# Side-chain swaps in an antibody Fv against a CopG family regulator

The target is a CopG family transcriptional regulator from Myxococcia.

Target sequence: MPKHQRKLRIYISADALALLKHLDYPCSEEVLASAKRVEGLEDEGMDYELSGTRDDFESLAGWVAGDANHADRRQKRKLALLLALSDALEAVL

Starting Fv, numbered sequentially along each chain: VH: EVQLLESGGGLVQPGGSLRLTCATSGFTFRNYIESWVRQAPGKGLEWVSSYRLLYRRTYYADSVKGRFTISRDNSKSTLSLHMNSLRAEDSALYFCAKLMVVPGEPKETDSWGQGTLVTVSS VL: DIQMTQSPSTLSASVGDRVTITCRASQSINYRLAWYQQKPGKAPKLLIYTADYLESGVPSRFSGSGSGTEFTLTISSLQPDDFATYYCQHRRRGKWTFGQGTKVEIK

The two are predicted to dock like this:
């Protein structure tokens, strides 16, 4: 088959992964199940690789951007994690 | 402390080609964006192209897609912009920029070169 | 594609004035907006990212605000070093878009 079904990959922190698990977006089950620990990126603040289809990542990016747009600015840590997630997803889409 | 130095600008006829290079210091970080941004005399900033090293992804402005190619030589830490089918509207000062994104912290850091001038004139 | 429109295009002000520059996006861009300062003959310098986060080393008289489609850069008390051109900038899917710029001139 052509490569249209290829999985995309992003790198995120442990805290960002924990937030994604907590938010439990409808499109995230397979993406979260794909999580595997990576080494060599700790000084860049990245602990895990997530894999997903383009469709799943597109849907996830939409949910993350929506939550970032409506986030309480006083929740600076949560907002920073949402923005980091959005950046990672947008880099591969 | 990052230092960026652009080179390769010059005078070229319409339809011609040029190769710009940006010499960069090596980083230990891989999550950054390397970009070309241009500015015509007396005009504003216009993004041209980016390379995302961690993901090995390239991005182009619609105005240059198909004519310009961005590439990176990791062994020499150089970023290149190959420009083909040049037009008068491509005349500008071309900046190289490097933006480090730190996941989990709400801050960014940028570095810019001083630019290399491209003039497309018949 | 998303267009970024700045207003005003040119602004005359005196040292000590409060200066406000506005950037409007053609579509919602959430908080993904940056502000840059550029002086003649120099490369741009990042001031504000993520709409309201101040870059390290930037004086506190600079502040950003807004979300969605309307964003503002404010200089609370203009200093001689602040006469420059200011650009808003958005990034999405690896693409960058700059506003047309706002030149702040001495009155």
């Amino acid at each position: 088959m052509p490569k249209h079904q290829r999985k995309l990959r992003i790198y995120i922190s442990a805290d960002a992964l924990a937030l994604l698990k907590h938010l439990d977006y409808p499109c995230s089950e397979e993406v979260l199940a794909s999580a595997k620990r990576v080494e060599g990126l700790e000084d860049e603040g990245m602990d895990y690789e997530l894999s997903g289809t383009r469709d799943d990542f597109e849907s996830l990016a939409g949910w993350v951007a929506g939550d970032a747009n409506h986030a309480d600015r006083r929740q600076k840590r949560k907002l920073a994690l949402l923005l980091a997630l959005s950046d990672a997803l947008e880099a591969v889409l | 402390e990052v230092q960026l130095l652009e080179s390769g600008g010059g005078l070229v006829q319409p339809g011609g080609s040029l190769r710009l290079t940006c010499a960069t210091s090596g980083f230990t970080f891989r999550n950054y964006i390397e970009s070309w941004v241009r500015q015509a005399p007396g005009k504003g900033l216009e993004w041209v192209s980016s390379y995302r090293l961690l993901y090995r992804r390239t991005y182009y402005a619609d105005s240059v897609k198909g004519r310009f190619t961005i590439s990176r030589d990791n062994s020499k830490s150089t970023l290149s912009l190959h420009m083909n089918s040049l037009r008068a509207e491509d005349s500008a000062l071309y900046f190289c920029a490097k933006l480090m994104v730190v996941p989990g912290e709400p801050k960014e850091t940028d570095s810019w070169g001083q630019g290399t001038l491209v003039t497309v004139s018949s | 594609d998303i267009q970024m429109t700045q207003s005003p295009s040119t602004l005359s002000a005196s040292v000590g004035d409060r200066v406000t520059i506005t950037c409007r996006a053609s579509q919602s861009i959430n908080y993904r907006l940056a502000w840059y300062q550029q002086k003649p003959g120099k490369a741009p310098k990042l001031l504000i990212y993520t709409a309201d986060y101040l870059e390290s080393g930037v004086p506190s008289r600079f502040s950003g605000s807004g979300s969605g489609t309307e964003f503002t850069l404010t200089i609370s008390s203009l200093q001689p070093d602040d006469f420059a051109t200011y650009y808003c900038q958005h990034r999405r899917r690896g693409k960058w878009t700059f506003g047309q710029g706002t030149k702040v001139e001495i009155k």

All structures and outcomes here are computed predictions, not measurements.

## Heavy-chain L54Y and light-chain R32L/R93Y

According to the structural model, these swaps greatly decrease binding. In the incumbent, the best design so far, heavy-chain Leu54 rests against target Tyr11 and Met46. Light-chain Arg32 touches target Asp87, and Arg93 forms salt bridges with target Glu58 and Glu90. The variant has no reliable pose, possibly because it removes positive charge facing an acidic surface.

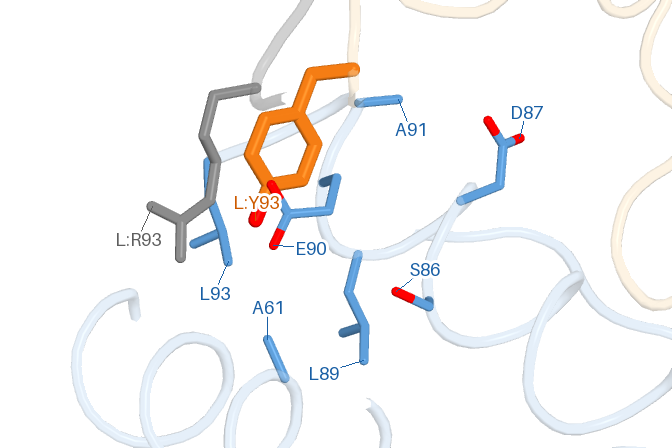
Light-chain R93Y overlaid on the incumbent's pose near target Asp87, Glu90 and Leu93, with the old side chain gray, the new one orange and target residues blue. Each close-up shows one of several predicted models, with close polar atoms joined by dashes; only those that persist from model to model count as bonds in the text.

## Heavy-chain N31D/Y55R and light-chain Y31G

The computed call on this design is strongly unfavorable. Heavy-chain Asn31 normally hydrogen-bonds through its backbone to target Glu44, where aspartate could be repelled. The other swaps remove rings that contact the target: heavy-chain Tyr55 at Ile10, Tyr11, Ala91 and Val92, and light-chain Tyr31 at Ala68, Asn69 and Arg73. No dependable pose emerges to separate these effects.

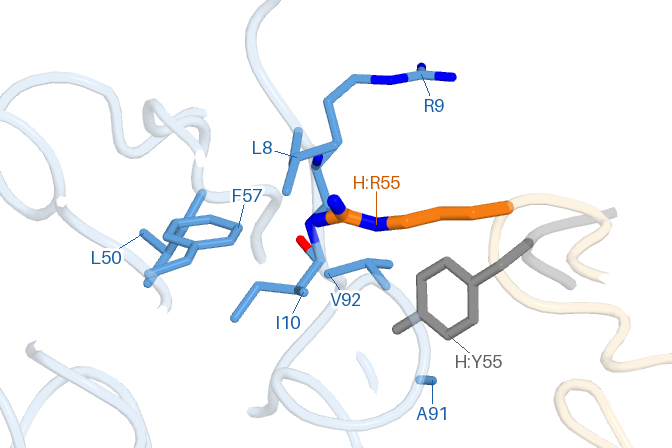
Heavy-chain Y55R overlaid on the incumbent's pose near target Ile10, Ala91 and Val92.

## Heavy-chain P103H and light-chain Y31K

Per the model, this pair probably impairs recognition severely. Pro103 in CDR-H3 originally touches target Met46. Lysine in CDR-L1 replaces a ring with a positive charge near target Arg73, a plausible mismatch, although the variant's placement is too uncertain to confirm it.

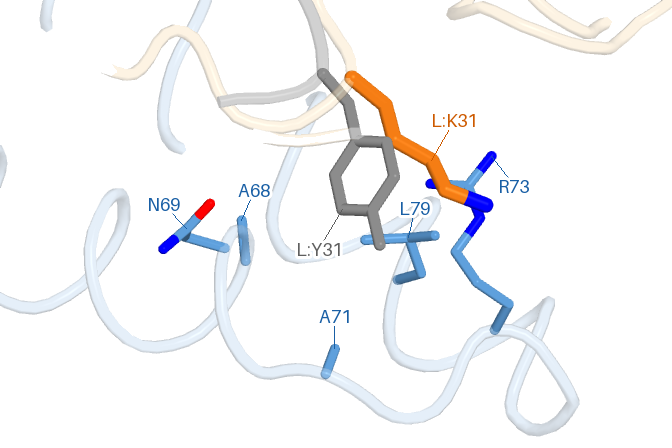
Light-chain Y31K overlaid on the incumbent's pose near target Ala68, Asn69 and Arg73.

## Heavy-chain F29S

With F29S alone, predicted binding gets worse. Phe29 in CDR-H1 lies against target Glu44, whereas serine only grazes Asp43 and Glu44. Heavy-chain Asn31 and light-chain Arg93 lose backbone hydrogen bonds, which a new salt bridge from light-chain Arg92 to target Glu90 apparently cannot offset.

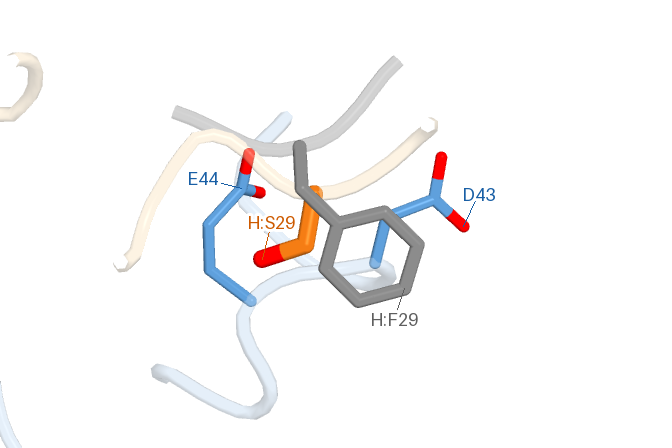
Heavy-chain F29S beside target Asp43 and Glu44.

## Light-chain R32Y/D52Y/R93S

This form of the binder is predicted to grip the target less tightly. The new Tyr32 contacts target Leu83 and hydrogen-bonds to Ser86. However, Tyr52 reduces a salt bridge with target Arg73 to simple packing, and Ser93 gives up the bridges to target Glu58 and Glu90. The lost charge pairs likely outweigh the gains.

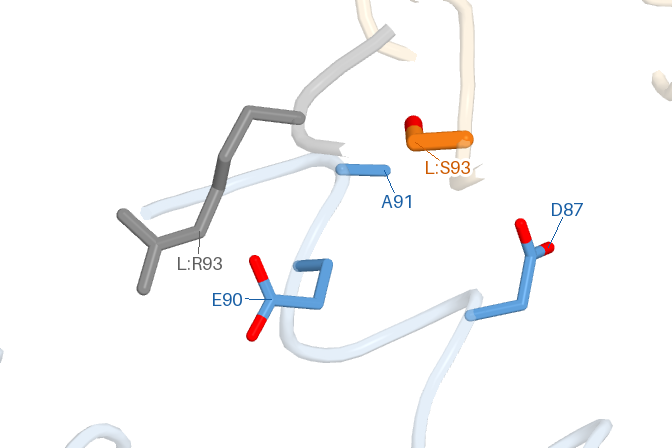
Light-chain R93S near target Asp87, Glu90 and Ala91, with the old binder overlaid on the new pose.

## Heavy-chain F29H and light-chain R92V/R93H

The structural model indicates a large decrease in binding for these swaps. The heavy chain loses the phenylalanine beside target Glu44, and CDR-L3 loses arginines near target Glu90. Arg92 makes little contact, but short, mostly neutral histidine is unlikely to reproduce Arg93's salt bridges. The pose is unresolved.

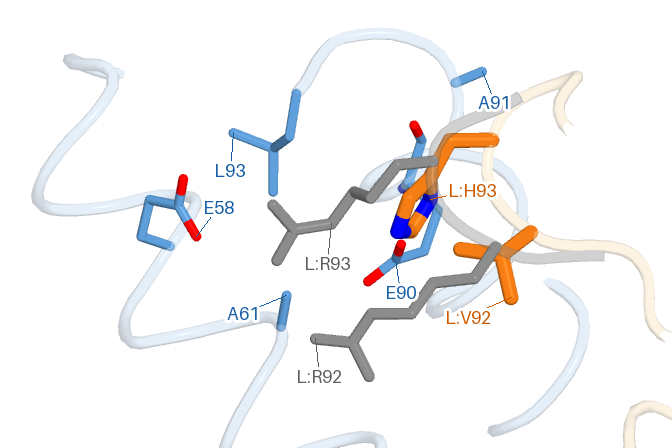
Light-chain R92V/R93H overlaid on the incumbent's pose near target Glu58, Glu90 and Leu93.

## Heavy-chain N31Y and light-chain Y31F/R92S

For this combination, the predicted effect on binding is strongly unfavorable. It adds bulk to the heavy chain beside target Glu44 and Met46, and strips the light chain of a hydroxyl near target Asn69 and a charge near Glu90. Without a credible pose, no single swap can be blamed.

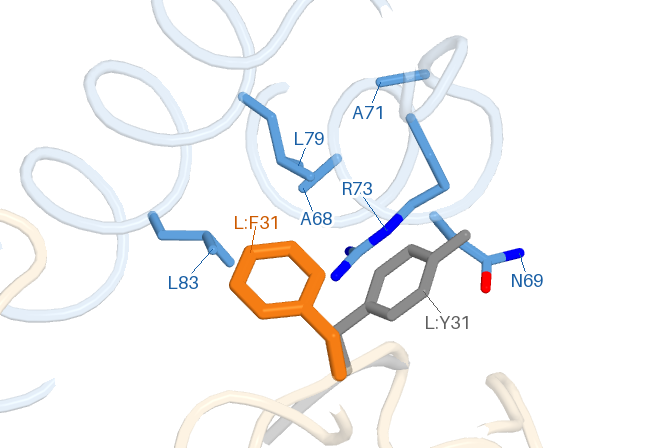
Light-chain Y31F overlaid on the incumbent's pose near target Ala68, Asn69 and Arg73.

## Heavy-chain F29L/R52Y

Per the model, F29L/R52Y probably impairs recognition. Leu29 keeps the contact with target Glu44 and adds Asp43. Tyr52 in CDR-H2 still meets target Ala91 but cannot form arginine's salt bridge with Asp87, the likelier cost.

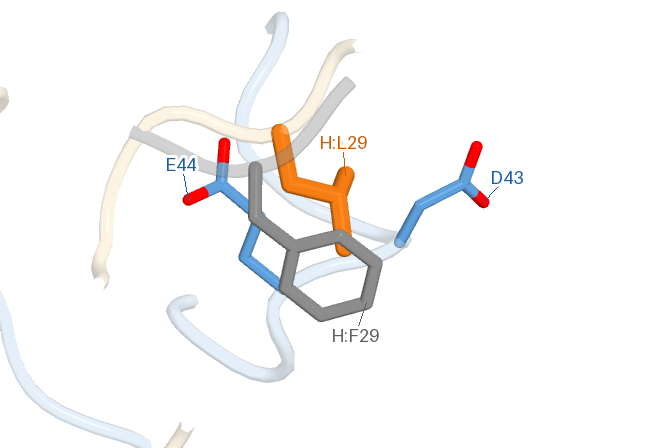
Heavy-chain F29L beside target Asp43 and Glu44.

## Heavy-chain R57N and light-chain D52N/R92L

With these swaps, modelled binding gets much worse. Heavy-chain Arg57 sits near the like charge of target Arg54, but it also touches Val92 and hydrogen-bonds to its backbone, which shorter asparagine may not reach. The light-chain swaps neutralize the partner of target Arg73 and a charge near Glu90. The resulting pose is uncertain.

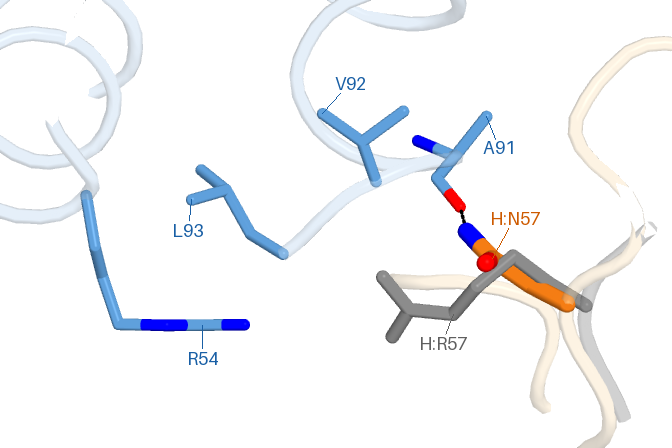
Heavy-chain R57N near target Arg54, Ala91 and Val92.

## Light-chain Y53F

The Y53F form is expected to grip the target more tightly. Tyr53 in CDR-L2 only brushes target Arg73 and Leu79, while phenylalanine settles against both. Dropping the hydroxyl probably suits these largely aliphatic side chains. Although heavy-chain Pro103 loses contact with target Met46, this design becomes the incumbent.

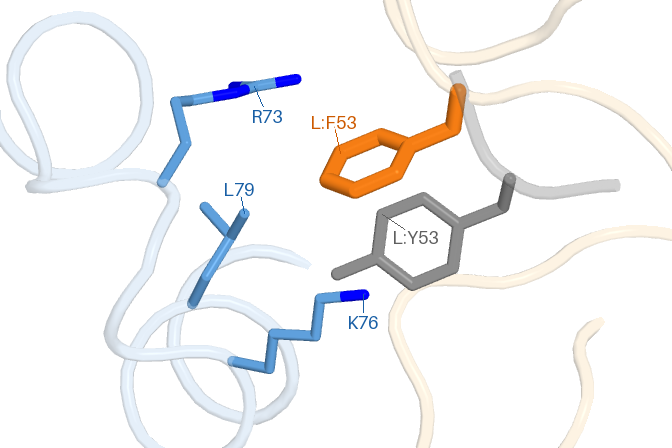
Light-chain Y53F beside target Arg73, Lys76 and Leu79.

## Heavy-chain R52Y and light-chain A51V/E55Q

According to the structural model, these swaps decrease binding. Heavy-chain Tyr52 again forfeits the salt bridge to target Asp87, and a new one from light-chain Arg32 does not appear to compensate. Light-chain Val51 scarcely reaches target Arg73, and position 55 makes no lasting contact before or after.

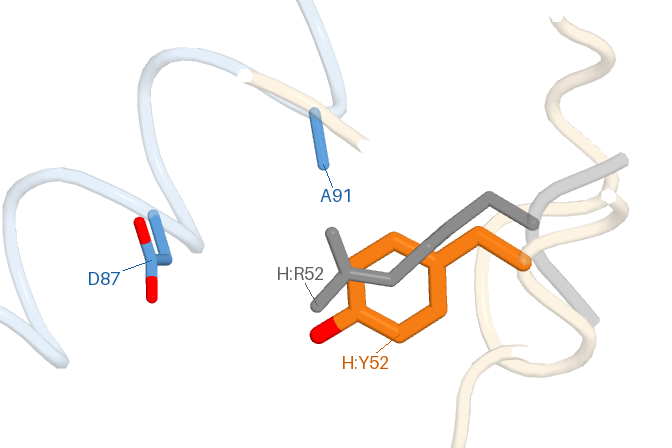
Heavy-chain R52Y beside target Asp87 and Ala91.

## Heavy-chain F29S/G104E/P106L

The computed call on this design is favorable, and it becomes the incumbent. In CDR-H3, Gly104 hardly touches the target, whereas Glu104 forms a salt bridge with target Arg77, hydrogen-bonds to Ser13 and contacts Leu81 and Ala84. Leu106 adds target Lys76 to proline's contacts with Leu79 and Ala80. Ser29 now hydrogen-bonds to target Glu44. Since F29S fared worse alone, the CDR-H3 swaps are the likelier source of the gain.

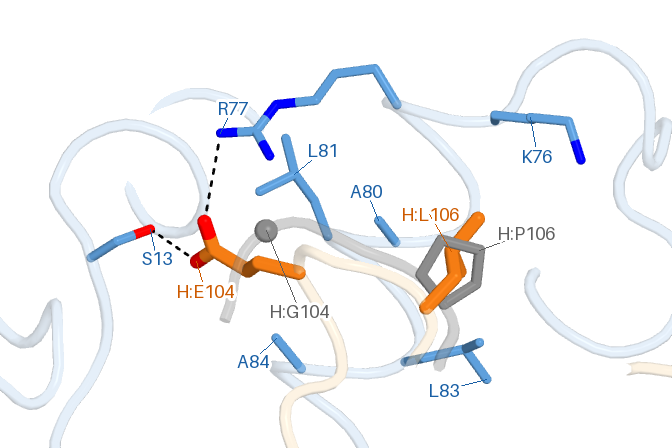
Heavy-chain G104E/P106L near target Ser13, Lys76, Arg77, Ala80 and Ala84.

## Heavy-chain N31Q/R52Y and light-chain D52E

Per the model, this set probably impairs recognition severely. Heavy-chain Gln31 gains packing against target Glu44, and light-chain Glu52 preserves the bridge to target Arg73. However, heavy-chain Tyr52 loses the bridge to target Asp87, Ser29 loses its hydrogen bond, and light-chain Phe53 leaves target Leu79. R52Y recurs in weaker designs but is never tested alone.

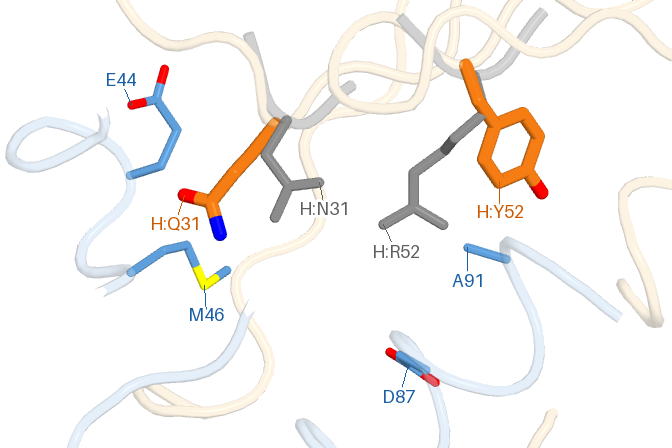
Heavy-chain N31Q/R52Y near target Glu44, Met46, Asp87 and Ala91.

## Heavy-chain L106Y and light-chain Y31F

With this pair, predicted binding gets better, giving a new incumbent. Heavy-chain Tyr106 trades leucine's contacts with target Lys76 and Leu79 for Leu83, Ala84 and Asp87, keeping Ala80. A broad ring plausibly suits this alanine-rich helical face. Light-chain Phe31 loses hydrogen bonds to target Asn69 and Ser86 but retains its packing, and light-chain Arg91 gains a salt bridge with target Asp87. Neither swap can be credited separately.

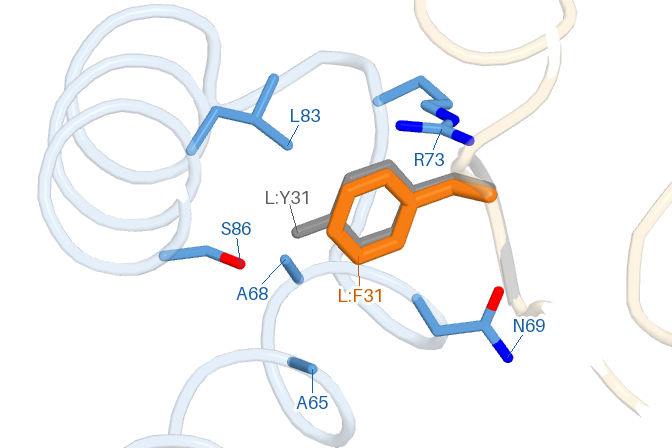
Light-chain Y31F beside target Ala65, Ala68, Asn69, Leu83 and Ser86.

## Heavy-chain Y55H

The Y55H form is predicted to grip the target far less tightly. Tyr55 in CDR-H2 spans the target's Ile10–Tyr11 strand and helical Ala91 and Val92, and hydrogen-bonds to the Tyr11 backbone. Histidine keeps only the packing against Tyr11 and Val92, and light-chain Arg91 loses its bridge to target Asp87. This site appears to need tyrosine's reach and hydroxyl.

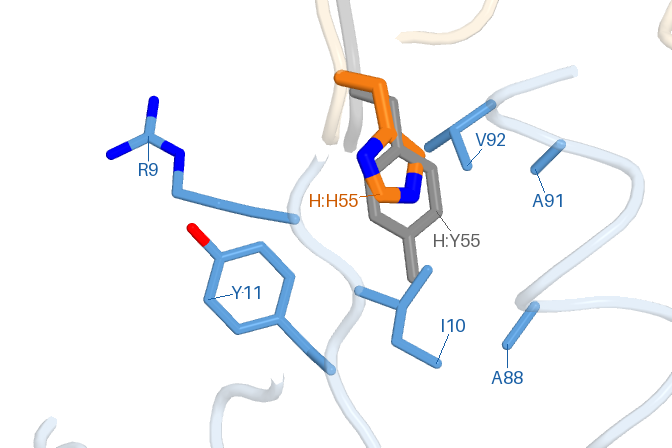
Heavy-chain Y55H beside target Ile10, Tyr11, Ala91 and Val92.

## The final design and what the target favors

The best design carries heavy-chain F29S/G104E/P106Y and light-chain Y31F/Y53F. It is predicted to bind far better than the start, with a confidently modelled interface.

Final sequence: VH: EVQLLESGGGLVQPGGSLRLTCATSGFTSRNYIESWVRQAPGKGLEWVSSYRLLYRRTYYADSVKGRFTISRDNSKSTLSLHMNSLRAEDSALYFCAKLMVVPEEYKETDSWGQGTLVTVSS VL: DIQMTQSPSTLSASVGDRVTITCRASQSINFRLAWYQQKPGKAPKLLIYTADFLESGVPSRFSGSGSGTEFTLTISSLQPDDFATYYCQHRRRGKWTFGQGTKVEIK

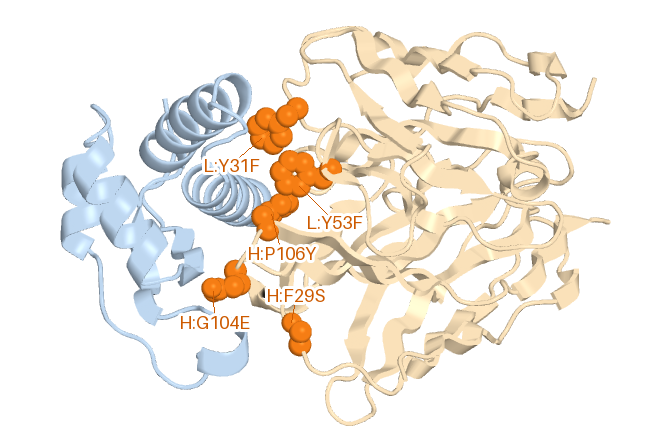
The final complex, with the target pale blue, the binder pale orange and side chains that differ from the start as orange spheres.

The predictions favor complementary charges. Heavy-chain Arg30 pairs with target Glu44, heavy-chain Arg52 and light-chain Arg91 with Asp87, and light-chain Arg93 with Glu58 and Glu90. The target's Arg73 and Arg77 take acidic partners, light-chain Asp52 and heavy-chain Glu104 respectively.

They also favor aromatic rings on the target's nonpolar patches: heavy-chain Tyr55 between Ile10 and Val92, heavy-chain Tyr106 over Ala80, Leu83 and Ala84, light-chain Phe31 at Ala65 and Ala68, and light-chain Phe53 at Leu79 and Leu83. Single swaps directly support Tyr55 and Phe53, while the other preferences are inferred from contacts and combined swaps.

The predictions argue against replacing heavy-chain Tyr55 with histidine, or giving up heavy-chain Arg52 or light-chain Arg93, even for new packing. Context also matters, since heavy-chain F29S and light-chain Y31F each appear in both a weaker and a stronger predicted binder.